User: Which surface of the target does this minibinder cover? The target is a DUF3368 domain-containing protein from Cyanobacteriota.

Target sequence: MIVVSDTSPLGSLALVDHVGLLQKIYSTVIIPEIVADELAAAQETRIQQLLTLEWIQVQPLSNITVAETLQQARRLDPGEAHAIVLAIQIKADELLIDERLGRREAKRYGLPVVGLLGVLLIAKQRTLIPKVQPIMDALVNQAGFRVSPQLYQRVLALSQEA

Starting binder: SNSFFGPGGFDSKEDRELLKDVFSRMAKSALEETKSEEAKEKLRSLKEEGKEKFKNGENEEALQVFKEFLKFARKVEEEEAQQ

In silico complex, binder last:
């Protein structure tokens, strides 16, 4: 399974000390160089330390011009644009991306998108975590993750915690 | 690499296929989402121009067509979002 990630999902999971779920679910997560740069530039030590993990692998784009063109034309964050194009380049099975604009753009290009709540649901189904709710709450309270009340309740229903 | 080093770096088959694939995906999405038939015709025309540049190995020219496509598609998207 080939999974490409944007910066935000990795950073958010690091802030709640659950980034290890990605290794257990996906084995290897691939990031473009600019996402690695963004993680390295983060002020939070736990985010910077993600680059020491052998299962998070940096893979360059063969040509950055396509990603830069898309970034400017669609007003995407650099990490989002590069992750989308890298996912196309390497024919990724999933793209881990959370922010509304980036997810919408990735879906337009036919990419299979997974968000953090989807990761938590998979982790619960595989018995990697006992409950989704405490981690979802930590994401909201500690990582600034936003989830609507409707989505929050839907996730709890899907995980059989409501 | 090749005997000529051109700006933009589309020397490899991988680079050319990447540009072609991204353009194709964006064109499909834009044509599905656009309401105006006049705007669709211009999007189709730009898509066909891009295909011709790819067919002729004119990858830098194909990139310029892709930039034109994106600029026009964004303009149409913004106009149609306002009603």

Reply: It covers a mostly helical face. Binder helix 1 runs from target Ser62 and Asn63, across nonpolar Val66, Val85 and Ile88, to Tyr109 and Arg108. Helix 3 lies over target Thr69 and Ala73 and reaches a cluster of arginines. All structures and binding outcomes here are computed, not measured.

User: The starting binder is our template, the best design so far. What do the replacements p.Asp15Asn, p.Met26Leu, p.Lys67Ser and p.Leu70Glu do to it?

Reply: This candidate is expected to be a weaker binder. Its Glu70 forms a salt bridge with target Arg74 but sits near the like charge of Glu105. Binder Leu26 loses methionine's contact with that arginine, and Ser67 hardly reaches target Thr69. Lost packing and repulsion may outweigh the new bridge.

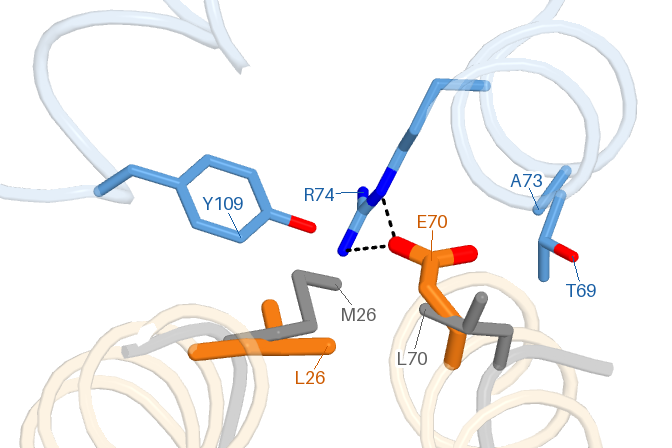
Replacements p.Leu70Glu and p.Met26Leu, old side chains gray and new ones orange, with target Thr69, Ala73, Arg74 and Tyr109 in blue. The close-ups each come from a single predicted structure, whose polar contacts are dashed; a bond that most other predictions lack is treated as absent in the text.

User: What about p.Asp15Asn with p.Ala73Leu?

Reply: The pair is expected to give a stronger binder, and both enter the template. Binder Asn15 keeps the hydrogen bond to target Ser62, while Leu73 grazes target Arg74, which alanine does not steadily reach. Binder Val22 and Phe66 gain contact with target Leu70, though binder Phe10 loses its packing. A snugger nonpolar center may explain the gain, but neither replacement is tested alone.

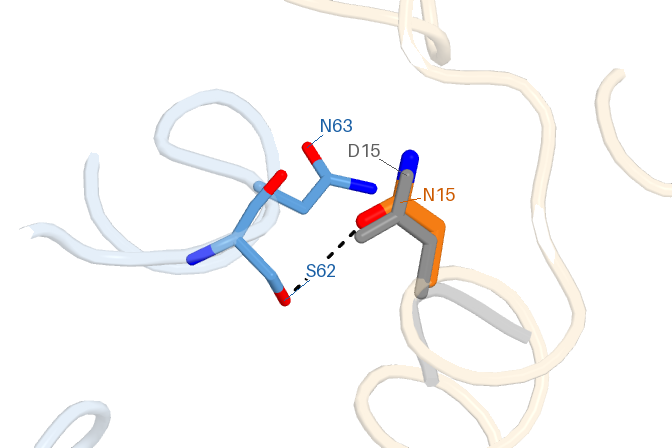
Replacement p.Asp15Asn beside target Ser62 and Asn63.

User: And p.Leu18Ser, p.Leu19Met, p.Met26Phe and p.Glu33Asp?

Reply: That candidate is far less likely to bind, by the model. Small, polar Ser18 gives up leucine's packing against target Val85, Ile88 and Gln89, a plausible cause. The other replaced positions keep their partners, but binder Val22 and Phe66 come away from target Leu70.

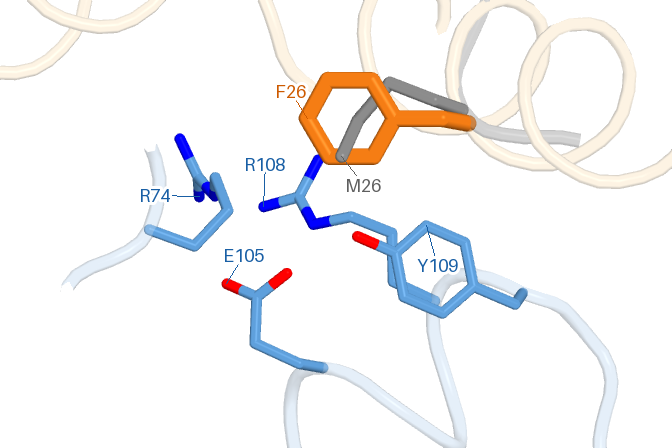
Replacement p.Met26Phe with target Arg74, Glu105, Arg108 and Tyr109.

User: How do p.Asn2Lys, p.Arg25Lys, p.Leu70Gln and p.Arg74Ala fare?

Reply: A much weaker binder is expected. Lys25 still lies against target Ile88 and Tyr109 but lacks arginine's hydrogen bond to the Tyr109 backbone. Binder Gln70 loses contact with target Leu70. Ala74 removes a like-charge pairing with target Arg75, apparently too little to compensate.

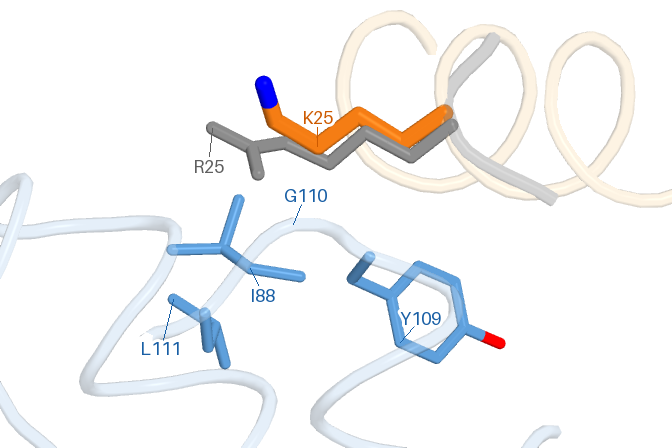
Replacement p.Arg25Lys with target Ile88, Tyr109, Gly110 and Leu111.

User: What follows from p.Ser1Asp, p.Asn15Asp, p.Leu73Ala and p.Arg74Gln?

Reply: By the model, this candidate is less likely to bind. It undoes both adopted replacements, and binder Val22 and Phe66 lose target Leu70, which may account for the decline. Binder Gln74 trades the repulsion from target Arg75 for a hydrogen bond to target Arg74. Position 1 makes no lasting contact either way.

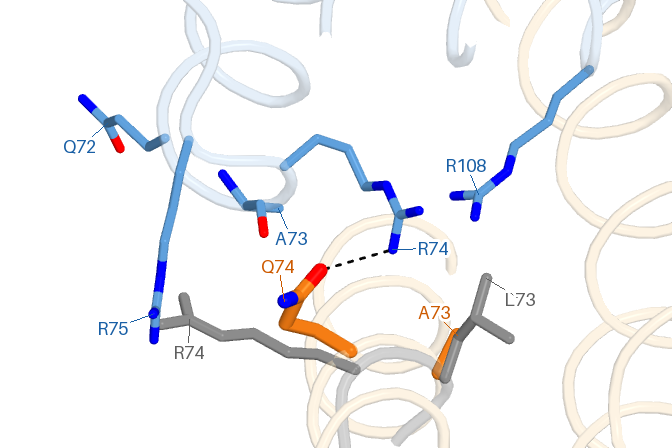
Replacements p.Arg74Gln and p.Leu73Ala near target Arg74, Arg75 and Arg108.

User: What about p.Asn15Gln, p.Arg25Glu, p.Leu70Phe and p.Leu73Asn?

Reply: The result is expected to be a much weaker binder. Glu25 loses arginine's packing and backbone hydrogen bond at target Tyr109, and binder Phe70 meets target Arg74 in place of Leu70. Binder Gln15 makes hydrogen bonds to the target loop, but helix 1 loses its hold on target Ile88. The whole binder shifts, so blame is hard to assign.

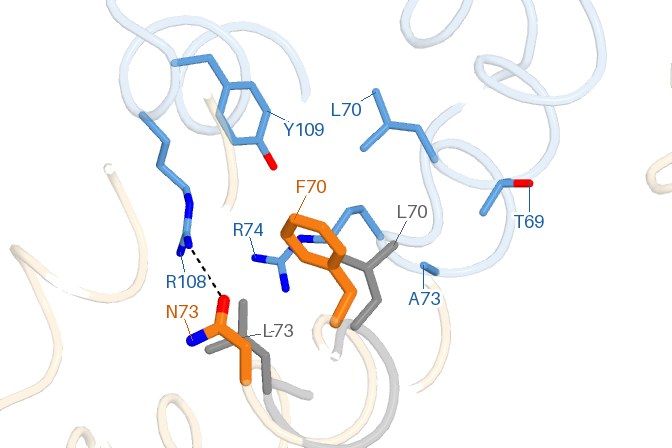
Replacements p.Leu70Phe and p.Leu73Asn with target Leu70, Ala73, Arg74 and Arg108.

User: And p.Ser29Leu with p.Arg74Tyr?

Reply: Binding is far less likely, by the model. Binder Leu29 adds contact with target Tyr109, and Tyr74 forms a hydrogen bond to target Arg75 where like charges otherwise meet. Both look favorable, so the contacts do not explain this result.

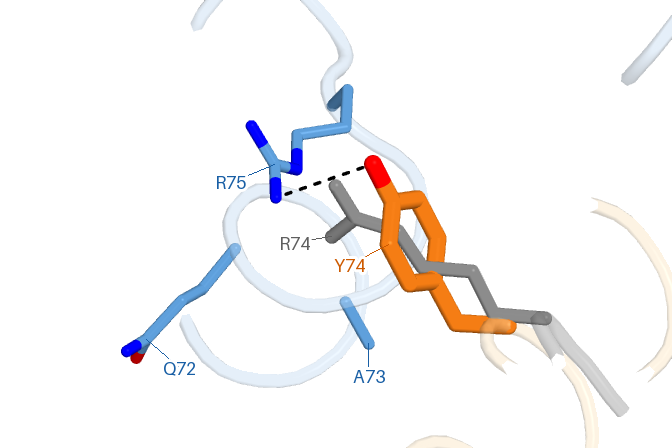
Replacement p.Arg74Tyr beside target Gln72, Ala73 and Arg75.

User: What do p.Pro7Gln, p.Asn15His, p.Phe66Ser and p.Leu70Phe do?

Reply: They are expected to make a weaker binder. Ser66 loses the ring's packing against target Thr69 and Leu70, and binder Phe70 reaches Thr69 but also leaves that leucine. Extra hydrogen bonds from binder His15 to target Asn63 seem not to repay the lost nonpolar contact.

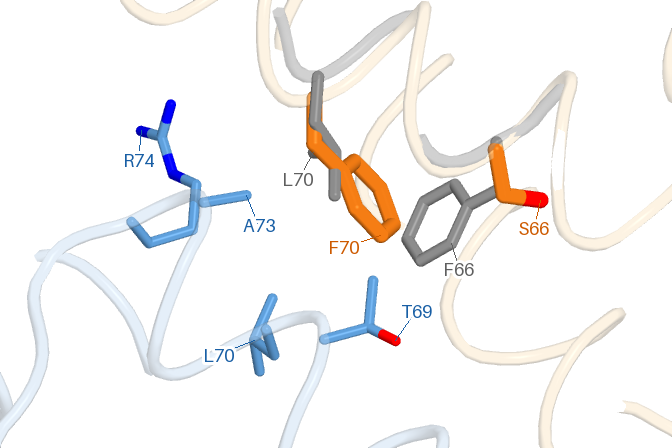
Replacements p.Leu70Phe and p.Phe66Ser with target Thr69, Leu70, Ala73 and Arg74.

User: How about p.Glu33Ala and p.Phe66Tyr?

Reply: The model makes this candidate less likely to bind. Ala33 cannot form the salt bridge to target Arg108. Binder Tyr66 keeps target Thr69 but loses Leu70, perhaps because its hydroxyl suits that nonpolar spot poorly. Either loss could matter.

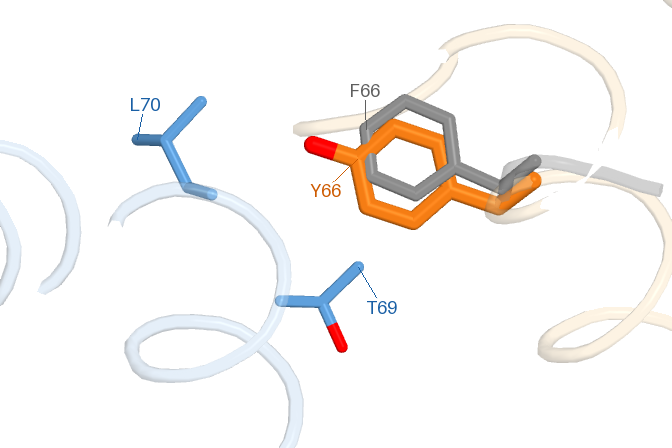
Replacement p.Phe66Tyr beside target Thr69 and Leu70.

User: What happens with p.Phe4Thr, p.Leu18Gly, p.Met26Tyr and p.Arg74His?

Reply: This one is far less likely to bind, by the model. No reliable placement on the target emerges, so its contacts cannot be read. Gly18 removes the side chain that covers target Val85, Ile88 and Gln89 and could loosen helix 1, but that is only inference.

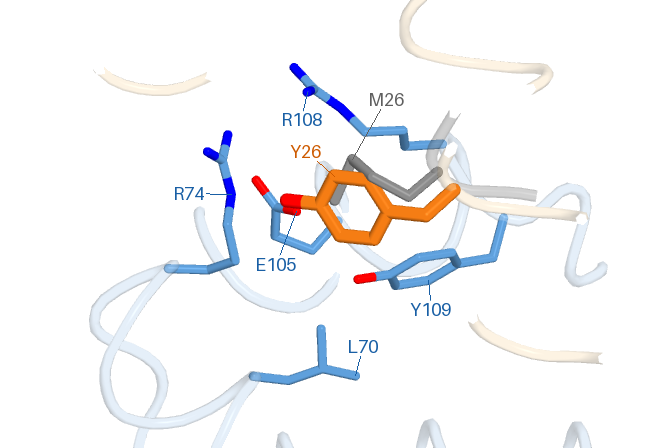
Replacement p.Met26Tyr with target Leu70, Arg74, Arg108 and Tyr109.

User: And p.Leu70Gln together with p.Leu73Thr?

Reply: They are expected to yield a much weaker binder. Thr73 only brushes target Arg74, as leucine does. Binder Gln70 touches target Thr69 and Ala73, but target Leu70 loses its contacts with binder positions 22, 66 and 70. Polar side chains probably serve this patch less well than the leucines.

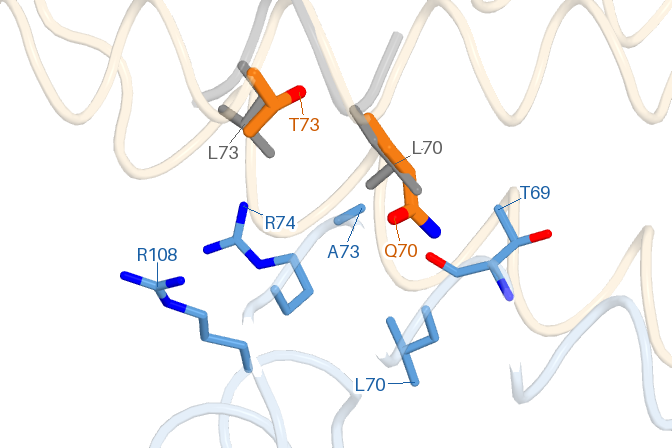
Replacements p.Leu70Gln and p.Leu73Thr with target Thr69, Leu70, Ala73 and Arg74.

User: What about p.Met26Gly, p.Ser29Gly, p.Leu63Phe and p.Arg74Gln?

Reply: This candidate is expected to be a stronger binder and becomes the template, carrying all four forward. Phe63 rests against target Thr65 and Thr69, which leucine only skims. Binder Gln74 escapes the repulsion from target Arg75 and forms a hydrogen bond to target Arg74. The glycines give up packing but may leave room for target Arg108 and Tyr109, which gain contact with binder Glu33 and Val22, respectively. Binder Val22 and Phe66 lose target Leu70, so those contacts appear dispensable. No single replacement can take the credit.

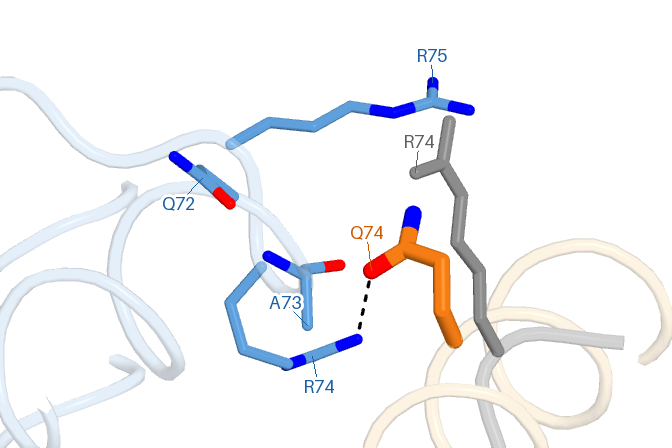
Replacement p.Arg74Gln with target Gln72, Ala73, Arg74 and Arg75.

User: On that template, what do p.Ser1Gln, p.Asn15Phe, p.Lys20Tyr and p.Phe63Leu do?

Reply: The candidate is about as likely to bind, by the model, so the template stays. Phe15 exchanges the hydrogen bond to target Ser62 for packing against Val66. Binder Leu63 keeps target Thr69 but loses Thr65, while binder positions 1 and 20 remain off the interface. The effects may be small or may cancel.

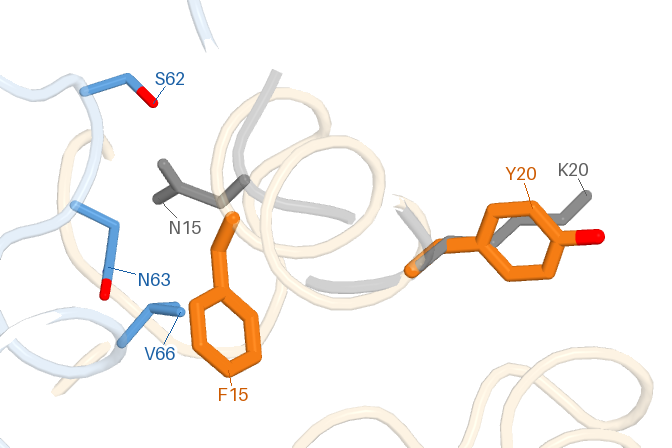
Replacements p.Asn15Phe and p.Lys20Tyr with target Ser62, Asn63 and Val66.

User: And p.Phe4Leu with p.Val22Leu?

Reply: A binder of similar strength is expected, and neither replacement is kept. Leu4 settles against target Thr65. Binder Leu22 retains target Tyr109 but loses Val66 and Ile88, while binder Leu18 regains Ile88, possibly an even trade.

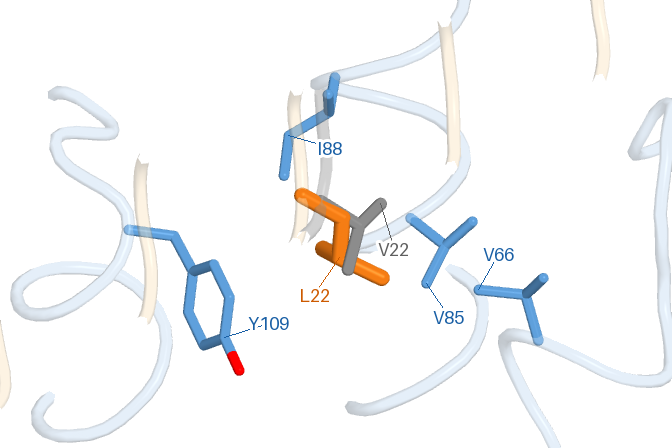
Replacement p.Val22Leu among target Val66, Val85, Ile88 and Tyr109.

User: How do p.Phe4Tyr, p.Ala30Ser, p.Phe63Gly and p.Leu70Ile fare?

Reply: This candidate is expected to be a weaker binder. Gly63 loses the packing against target Thr65 and Thr69, and binder Ile70 keeps target Ala73 and Arg74 but loses Thr69 and Leu70. Binder Tyr4 adds hydrogen bonds to both threonines, apparently not enough to offset the thinner packing along helix 3.

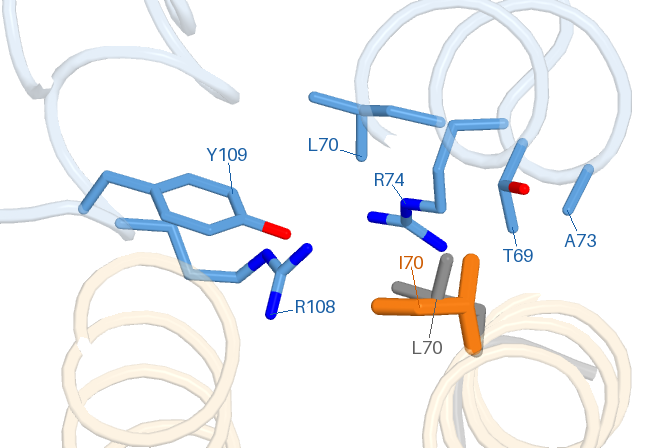
Replacement p.Leu70Ile with target Thr69, Leu70, Ala73 and Arg74.

User: Which design comes out best overall?

Reply: The template carrying p.Asp15Asn, p.Met26Gly, p.Ser29Gly, p.Leu63Phe, p.Ala73Leu and p.Arg74Gln. It is expected to be a much stronger binder than the start, and its interface is predicted with confidence.

Final binder: SNSFFGPGGFDSKENRELLKDVFSRGAKGALEETKSEEAKEKLRSLKEEGKEKFKNGENEEAFQVFKEFLKFLQKVEEEEAQQ

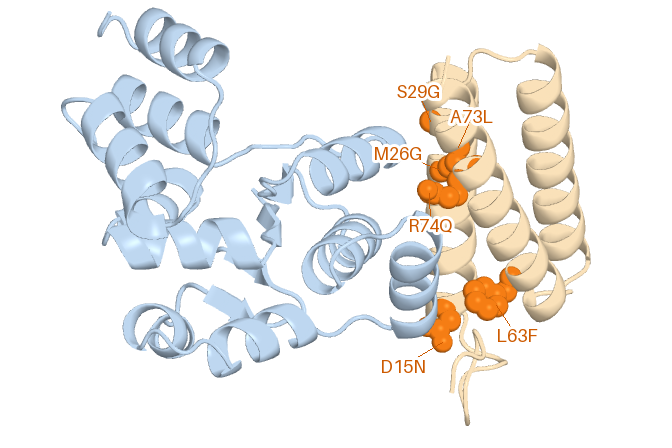
The whole final complex, target pale blue and binder pale orange, with side chains that differ from the start as orange spheres.

User: So what does this target want from a binder?

Reply: The predictions favor a nonpolar center with polar and acidic partners for the target's arginines, though every lesson comes from combined replacements. On binder helix 1, they favor Leu18 against target Val85 and Gln89, valine or leucine at position 22, and Arg25 reaching the backbone of target Tyr109. On helix 3, they favor Phe63, Phe66 and Leu70 around target Thr69, with Leu73 beside target Arg74 and Arg108. Leucine also appears tolerable at binder position 63, as does phenylalanine in place of Asn15.

At the charged edge, binder Glu33, Glu77 and Glu78 form salt bridges among target Arg74, Arg75 and Arg108, with neutral Gln74 alongside and glycines accommodated at binder positions 26 and 29. The predictions disfavor candidates that shrink binder Leu18, replace Arg25, Phe66 or Leu70, strip the side chain from position 63 or remove the charge of Glu33. Bulky additions at binder positions 26, 29 and 74 also merit caution, and extra hydrogen bonds are no dependable substitute for lost packing.